# Design review of a minibinder against WtpC

The starting design was an 84-residue helical minibinder that lay against the molybdate/tungstate import ATP-binding protein WtpC from Euryarchaeota, mainly through its second and fourth helices.

Target sequence: MSFVKIENLNINLGEFKLEDVNLSVEKGDYVTIIGPTGSGKSILLETALGFYTPETGKIFLEETDITNLNPEKRDISIIYQDYALFPHMTVYENIEYGLKKRLNDKKTIKEEIIQITKMLGIDHLLNRKPETLSGGEMQRASIARGLIIKPKILFMDEPFSALDVKTKEKIRVLVKTAIKKYGTTVLHVTHDFEDIWSLADKVLIMKGGRVYQYGTPEEVFSNPSSEIVADFVGTNILDSKVEEISGNISVLDVSGVKIYSSDIAKVGENVKVSIRPENIIVALKCFDSSAKNVFNGKVTEIKKRGHLVWLTLDIGGVDLKVLITPNSLEALEIEENKNLCVMFKATGVKIIR

Starting binder: MSEEDKEFVKMAILFIRMVESDRPDIYVQFLSKSLRKLKNISVLKKLLKIFRKQAEKKNSEEQQFLVSIVEEVIKEREEERRRR

A model of the two together, with the target as the first chain:
């Protein structure tokens, strides 16, 4: 049984739409929702909150149909990018706001506020007003306010988008800890892939109001369900033609380069192939291994993004994206125009239909 | 109904629901975000009139906050028009 279930959800708001959306979320999961602008991510959350009425479909929370309940009856909280802290209230007063309406015991309220603000690293700010806070401090105060009332689901819509990289890194750690402590189920709309790697138990890929894939980050990034997903997550997608089948291996022509796949397709068929950047090994010299795909490649681009290094290698007129660590970059002394051995297994070459 | 009329009616209805709700905080979050995205000064001024009138009858933190948001947004939109 899923904790949250969305069945065949359809809504048309003119410029924005949802088309046959299905989703099942397990209790306590941190779900990130990602996709291009206009993909329906925020509309999905706000429809689940009750601010838009679907044309068809149903939304269930713990097997109860909540589709037609008003927002206040759904036991869901949302945090937007703008924080929406009351400016005349202190941090303490903002966080206490919803809890005070539910509890009469000032001692219990104070203990709860101190506990969550310590977890979020803002307990020293309790007597300050929002105007004196950094964006990161305001966001943590907003999250504390949303979590402390213990909603069944917490929605976050681009919660970190206005923050600098270092502040985001710090806040992600604190937020993950607090959410796990509270056991709260989270749906988090983001455009930042680091939110996925740092926080997500599951990733939902959306485009054009439709769900394209839902799974763990490893599943979505390693085994994209379609070219649309593969394009979006940055995996290698290559146009190929099946030249022959040798044993249980397809021999593929990719712009004159032969690539081997353990996926079987029909000789003469034009197919796309997917190769995960993290499954490609680079070495100073080629060596004997189980990798069927072995090439000499030249480094044409190096990008350091987040905690990882992205390489582009030219293997005879075909560009491959490769993902390595900073330690490997340094240890192998990788620089632009360096020639490397590029190796990957036939099992790592997936045919997409 | 025009798209302006639809925007006005939706925001006004949600505001009234907030006033009647035992959980105004969820409405405040949505309304604050939605009001900050509104571009139409005429719609904002109509909303301000309703919000102020309701706040006079039932003085709450939520209603006062939303009045201040609408006032701020109107000021920003008027300044943007004059600088162009």
């Amino acid at each position: 049984m899923s904790f949250v279930k969305i069945e065949n959800l359809n809504i048309n708001l003119g410029e924005f739409k949802l088309e046959d959306v299905n989703l099942s979320v397990e209790k306590g999961d941190y779900v990130t929702i990602i996709g291009p602008t206009g993909s329906g991510k925020s509309i999905l959350l706000e429809t689940a909150l009750g601010f838009y009425t679907p044309e068809t479909g149903k939304i269930f929370l713990e097997e109860t149909d909540i589709t037609n309940l008003n927002p206040e009856k759904r036991d869901i909280s949302i945090i937007y990018q703008d924080y929406a802290l009351f400016p005349h209230m202190t941090v303490y007063e903002n966080i206490e706001y919803g809890l005070k309406k539910r509890l009469n015991d000032k001692k219990t309220i104070k203990e709860e506020i101190i506990q969550i603000t310590k977890m979020l690293g803002i307990d020293h700010l309790l007597n300050r007003k929002p105007e004196t806070l950094s964006g990161g401090e305001m966001q943590r105060a907003s999250i504390a306010r949303g979590l402390i009332i213990k909603p069944k689901i917490l929605f976050m819509d681009e919660p970190f988008s206005a923050l600098d990289v270092k502040t985001k890194e710090k806040i992600r750690v604190l937020v993950k800890t607090a959410i796990k402590k509270y056991g709260t189920t989270v749906l988090h709309v983001t455009h930042d892939f680091e939110d996925i790697w740092s926080l997500a138990d599951k990733v939902l890929i959306m485009k054009g109001g439709r769900v394209y894939q839902y799974g763990t980050p490893e599943e979505v990034f390693s085994n994209p369900s379609s070219e649309i997903v593969a394009d979006f997550v940055g995996t290698n997608i290559l146009d190929s033609k099946v030249e022959e089948i040798s044993g249980n291996i397809s021999v593929l022509d990719v712009s004159g380069v032969k690539i081997y796949s353990s996926d079987i397709a029909k000789v003469g068929e034009n197919v796309k192939v997917s190769i995960r950047p993290e499954n490609i090994i680079v070495a100073l010299k080629c060596f004997d291994s189980s990798a069927k795909n072995v090439f000499n490649g030249k480094v044409t681009e190096i990008k350091k993004r987040g905690h990882l290094v992205w390489l582009t290698l030219d293997i005879g007129g075909v560009d491959l994206k490769v993902l390595i660590t900073p330690n490997s970059l340094e240890a192998l002394e990788i620089e632009e125009n360096k020639n490397l051995c590029v190796m990957f297994k036939a099992t790592g070459v997936k045919i997409i239909r | 109904m025009s798209e302006e009329d639809k925007e006005f009616v939706k925001m006004a209805i949600l505001f009234i629901r907030m006033v009647e709700s035992d959980r105004p905080d969820i409405y405040v979050q949505f309304l604050s975000k939605s009001l900050r995205k509104l571009k139409n000064i005429s719609v904002l001024k109509k909303l301000l009139k309703i919000f102020r009138k309701q706040a006079e009858k039932k003085n709450s933190e939520e209603q006062q906050f939303l009045v201040s948001i609408v006032e701020e947004v109107i000021k920003e939109r008027e300044e943007e028009r004059r600088r162009r």

On binder helix 2, Ile26, Tyr27 and Phe30 gathered around target Phe51, while Lys33 and Arg36 formed salt bridges with target Glu46 and Asp82. On helix 4, Phe65 rested on target Ala84, Phe86 and Pro87, and Glu62 engaged target Tyr97 and Lys101.

All structures and binding outcomes here were computed, and none was measured. Each round modified the incumbent, the best design up to that point.

## 1. Phe30Leu/Glu62Arg

This variant's predicted affinity fell far below that of the starting design, which remained the incumbent. Binder Leu30 kept target Phe51 and exchanged Glu46 for Leu49, but neighbouring binder residues Ile26 and Tyr27 came off Phe51. Binder Arg62 still hydrogen-bonded to target Tyr97 but lost the salt bridge to Lys101. Either the loosened cluster or the charge reversal could have been responsible.

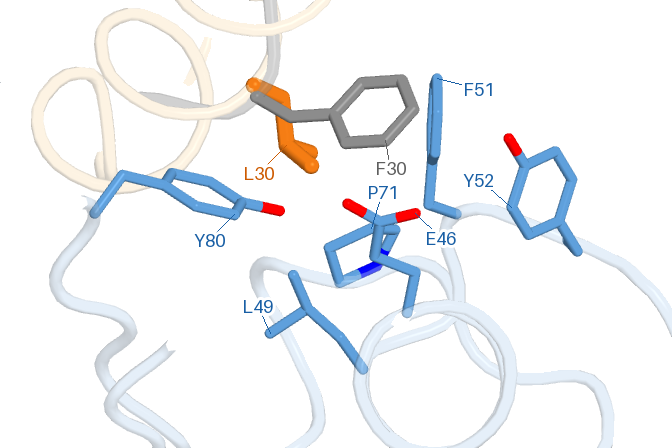
Phe30Leu near target Glu46, Leu49 and Phe51, with the old side chain gray, the new one orange and target residues blue. In every panel, a dashed line is a polar contact in that particular model; a bond that most other predictions lack is treated as absent in the text.

## 2. Arg23His/Tyr27Phe

With these substitutions installed, the binder was predicted to be about equivalent, and neither was kept. Binder His23 lacked the arginine's hydrogen bonds to target Ser77 and the Ile76 backbone. Binder Phe27 lost the hydrogen bond to target Glu72 but retained the ring's packing, suggesting that the ring mattered more than its hydroxyl.

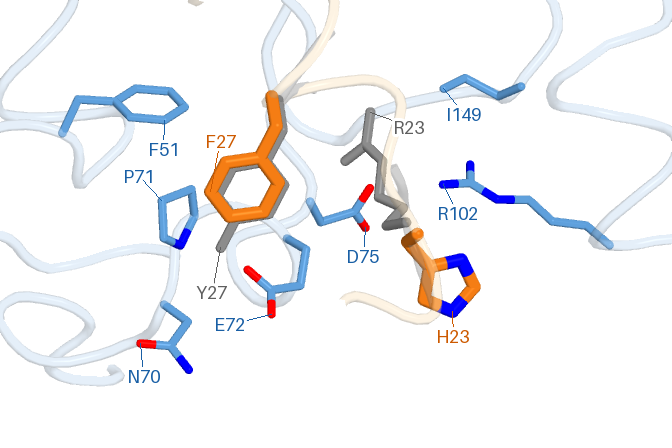
Arg23His and Tyr27Phe with target Phe51, Pro71, Glu72 and Arg102.

## 3. Pro24Asp/Glu61Gln

The mutant's modelled binding was diminished, and the incumbent stood. Binder Pro24 had only grazed target Tyr97 and Lys101, whereas aspartate hydrogen-bonded to the first and formed a salt bridge with the second. Binder Gln61 kept target Met89 but lost His88. The new polar contacts may not have repaid the loss of that packing or of proline's rigidity.

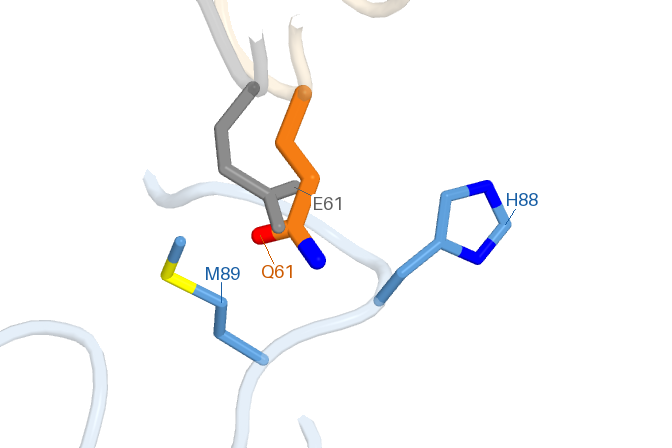
Glu61Gln beside target His88 and Met89.

## 4. Asp22Arg/Lys33Arg

Computed affinity showed no real departure from the incumbent, which was retained. Binder position 22 stayed peripheral, brushing target Lys101 instead of Glu72. Binder Arg33 remained against target Tyr80 without the salt bridge to Glu46, and binder Ser32 lost its hydrogen bond to target Asp82. Neither polar link seemed essential.

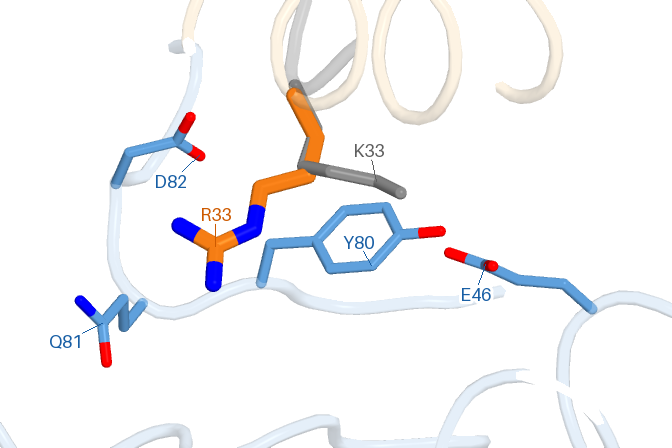
Lys33Arg with target Glu46, Tyr80, Gln81 and Asp82.

## 5. Phe30Val/Glu62Tyr

This pair appeared detrimental to predicted binding and was dropped. Binder Val30 touched target Phe51 and Tyr80 but no longer Glu46. Binder Tyr62 lay against target Phe86 and Tyr97, giving up the glutamate's hydrogen bond and salt bridge. As in round 1, a ring and an acid disappeared together, so their costs could not be separated.

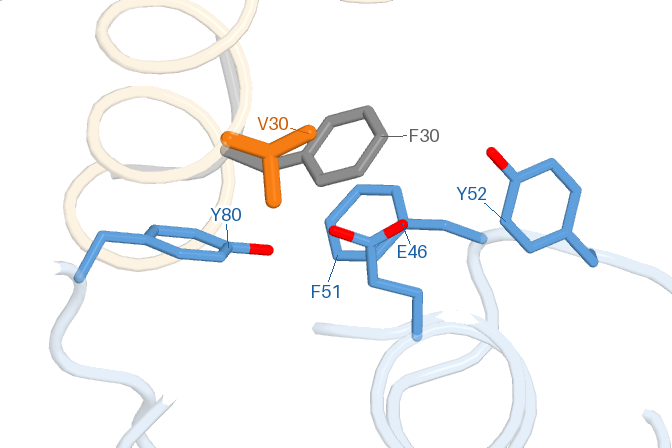
Phe30Val among target Glu46, Phe51, Tyr52 and Tyr80.

## 6. Leu14Val/Glu61Ile

Predicted affinity increased with this variant, which became the incumbent. Binder Val14 kept the leucine's contact with target Phe51. Binder Ile61 met target Phe86 and Met89, where glutamate had met His88 and Met89. A hydrophobic side chain plausibly suited that nonpolar surface better than a carboxylate, although neither substitution was tested alone.

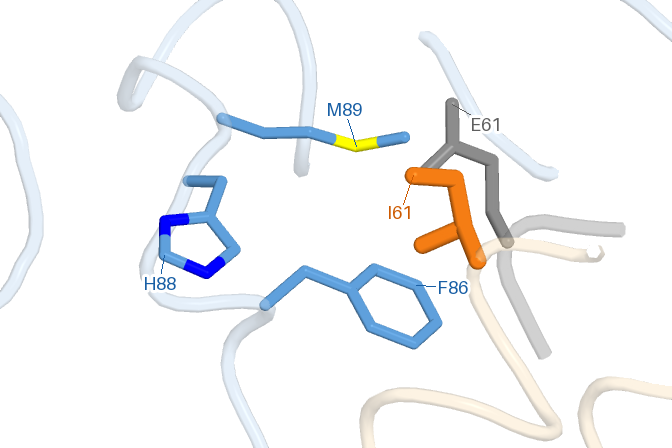
Glu61Ile with target Phe86, His88 and Met89.

## 7. Lys10Arg/Asp25Glu

Carrying this pair, the design was expected to bind about as well as the incumbent, and did not replace it. Binder Arg10 lost the lysine's hydrogen bond to the target Phe51 backbone and only skimmed Tyr52. Binder Glu25 leaned on target Tyr97 as aspartate had. Both substitutions conserved charge, which may have helped them to be tolerated.

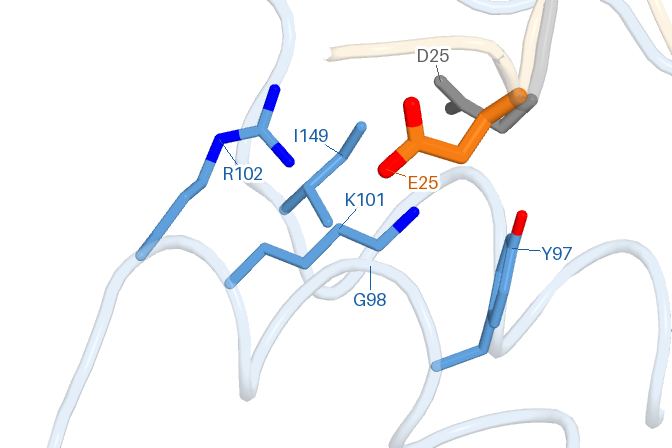
Asp25Glu near target Tyr97, Lys101 and Arg102.

## 8. Gln29Glu/Glu62Asp

Modelled binding was roughly preserved in this mutant, and the incumbent stayed. Binder Glu29 kept target Tyr80 and added a salt bridge to Arg145. The shorter binder Asp62 held its hydrogen bond to target Tyr97 and touched Phe86, but lost Lys101. The gained and lost salt bridges may have cancelled, or both may have mattered little.

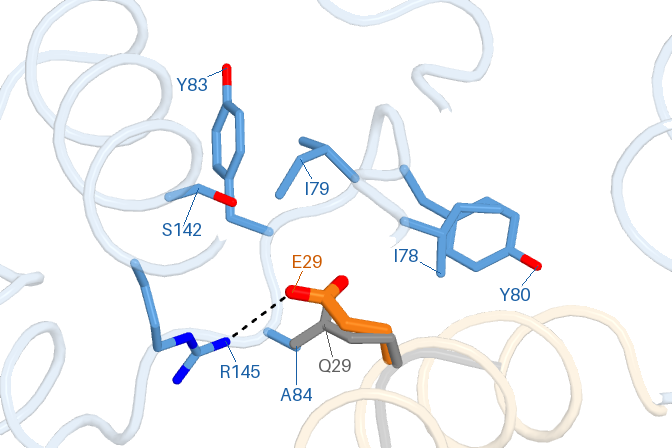
Gln29Glu with target Tyr80, Tyr83 and Arg145.

## 9. Lys33Asn/Glu62Asp

The affinity prediction was essentially level with the incumbent's, so the pair was set aside. Binder Asn33 still contacted target Tyr80, and binder Asp62 still hydrogen-bonded to target Tyr97. The salt bridges to target Glu46 and Lys101 both vanished with no new one to compensate, suggesting that they were dispensable.

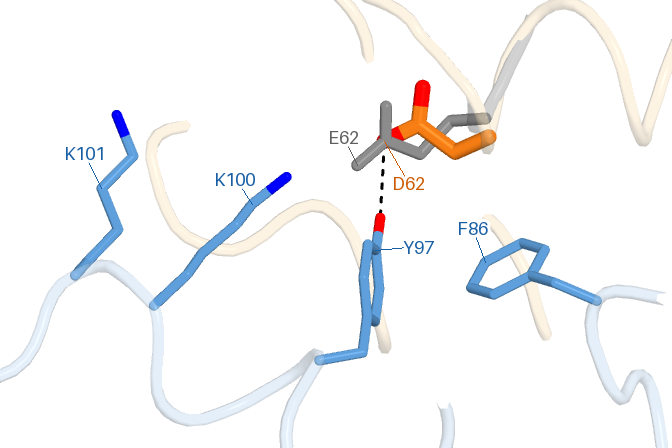
Glu62Asp beside target Phe86, Tyr97 and Lys101.

## 10. Lys33Arg/Ile61Val

These substitutions appeared inconsequential for computed binding and were not carried forward. Binder Arg33 again lost target Glu46, this time resting on Tyr80 and Gln81. Binder Val61 reached target Phe86 and Met89 just as isoleucine had, so a smaller branched hydrophobe seemed sufficient there.

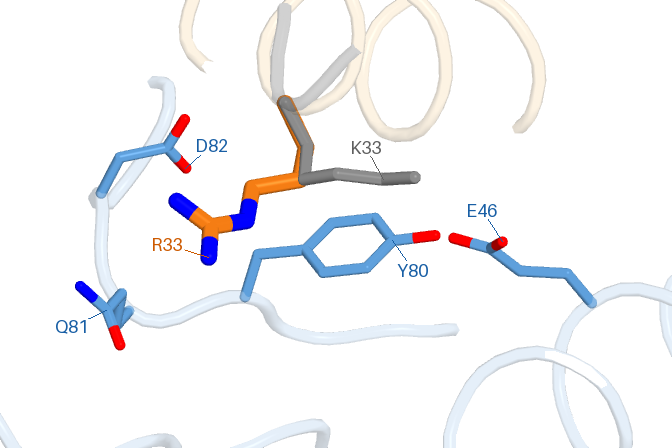
Lys33Arg near target Glu46, Tyr80 and Gln81.

## 11. Phe30Leu/Phe65Val

This variant's predicted affinity decreased sharply, and it was discarded. With leucine at binder position 30, binder Ile26 again came off target Phe51. Binder Val65 retained target Phe86 but lost Ala84 and Pro87. A new salt bridge from binder Lys33 to target Asp157 evidently could not make up for removing both aromatic rings.

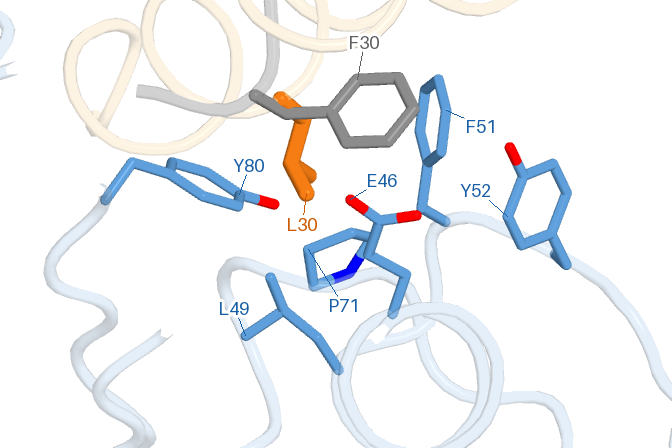
Phe30Leu with target Leu49, Phe51 and Pro71.

## 12. Ile26Thr/Phe30Val

With this pair in place, the design was predicted to be a far inferior binder, leaving the incumbent unchanged. Binder Ile26 had nestled among target Leu49, Phe51, Pro71, Glu72, Ser77 and Ile78, of which threonine kept only Pro71 and Glu72. Binder Val30 again traded target Glu46 for Tyr80. Shrinking both side chains, and making one polar, probably hollowed out the hydrophobic centre of the interface.

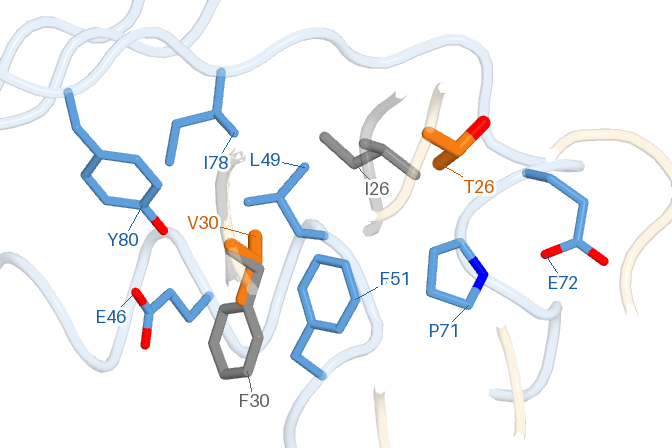
Ile26Thr and Phe30Val among target Leu49, Phe51, Pro71, Ile78 and Tyr80.

## 13. Lys10His/Arg23Asp

Modelled binding was enhanced, and this mutant became the incumbent. Binder His10 preserved the hydrogen bond to the target Phe51 backbone and the contact with Tyr52. Binder Arg23 had sat near the like-charged target Arg102, whereas aspartate formed a salt bridge with it and touched target Glu72. Binder Ser21 also gained a hydrogen bond to that glutamate. Turning repulsion into attraction was the likeliest explanation, though the histidine may have contributed.

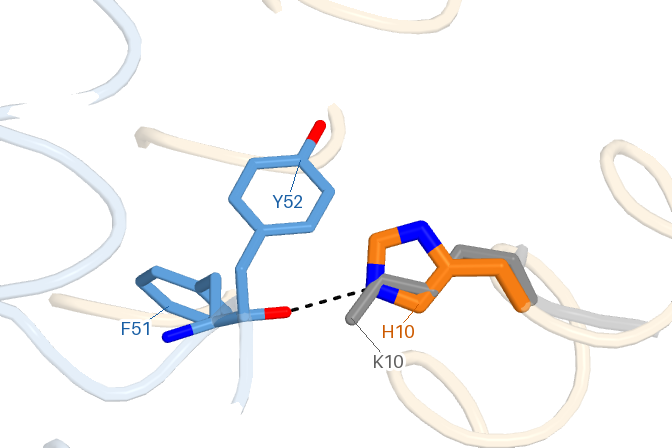
Lys10His beside target Phe51 and Tyr52.

## 14. Val14Leu/Pro24Leu

Computed affinity declined from the incumbent's, and the pair was rejected. Binder Leu14 touched target Phe51 as valine had, and binder Leu24, like proline, hardly reached target Tyr97 and Lys101. These contacts did not explain the decline, although some packing was lost elsewhere, including that of binder Phe65 on target Leu85.

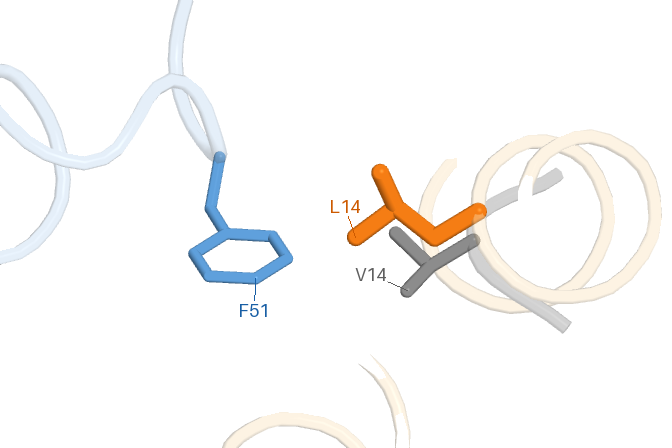
Val14Leu beside target Phe51.

## The final design and what the target wants

The best design came from round 13 and carried Lys10His/Leu14Val/Arg23Asp/Glu61Ile. It was predicted to bind better than the start, with a confidently modelled interface.

Final binder: MSEEDKEFVHMAIVFIRMVESDDPDIYVQFLSKSLRKLKNISVLKKLLKIFRKQAEKKNSIEQQFLVSIVEEVIKEREEERRRR

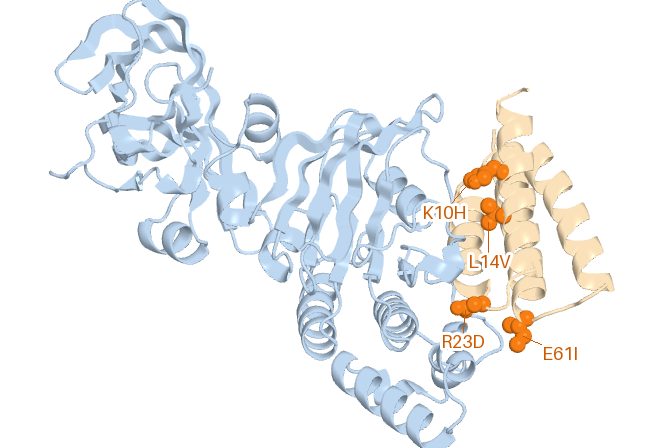
The final complex, with the target pale blue, the binder pale orange and side chains that differ from the start as orange spheres.

The predictions favored a well-filled hydrophobic cluster around target Phe51, with isoleucine at binder position 26, an aromatic ring at 27 and phenylalanine at 30. Around target Phe86 and Met89, they favored binder Phe65 and a branched hydrophobe at 61. Every variant that shrank binder residue 26, 30 or 65 fared worse, though always alongside another substitution.

At the edges, the predictions favored an acid at binder position 23, facing target Arg102, and either acid at binder position 62, hydrogen-bonded to target Tyr97. Binder position 33 accepted lysine, arginine or asparagine, and extra salt bridges brought no reliable gain. Binder His10 and Val14 arrived in improving pairs, with their individual value unresolved. Finally, the predictions favored leaving binder Pro24 alone: both replacements accompanied declines, perhaps because proline helped shape the start of helix 2.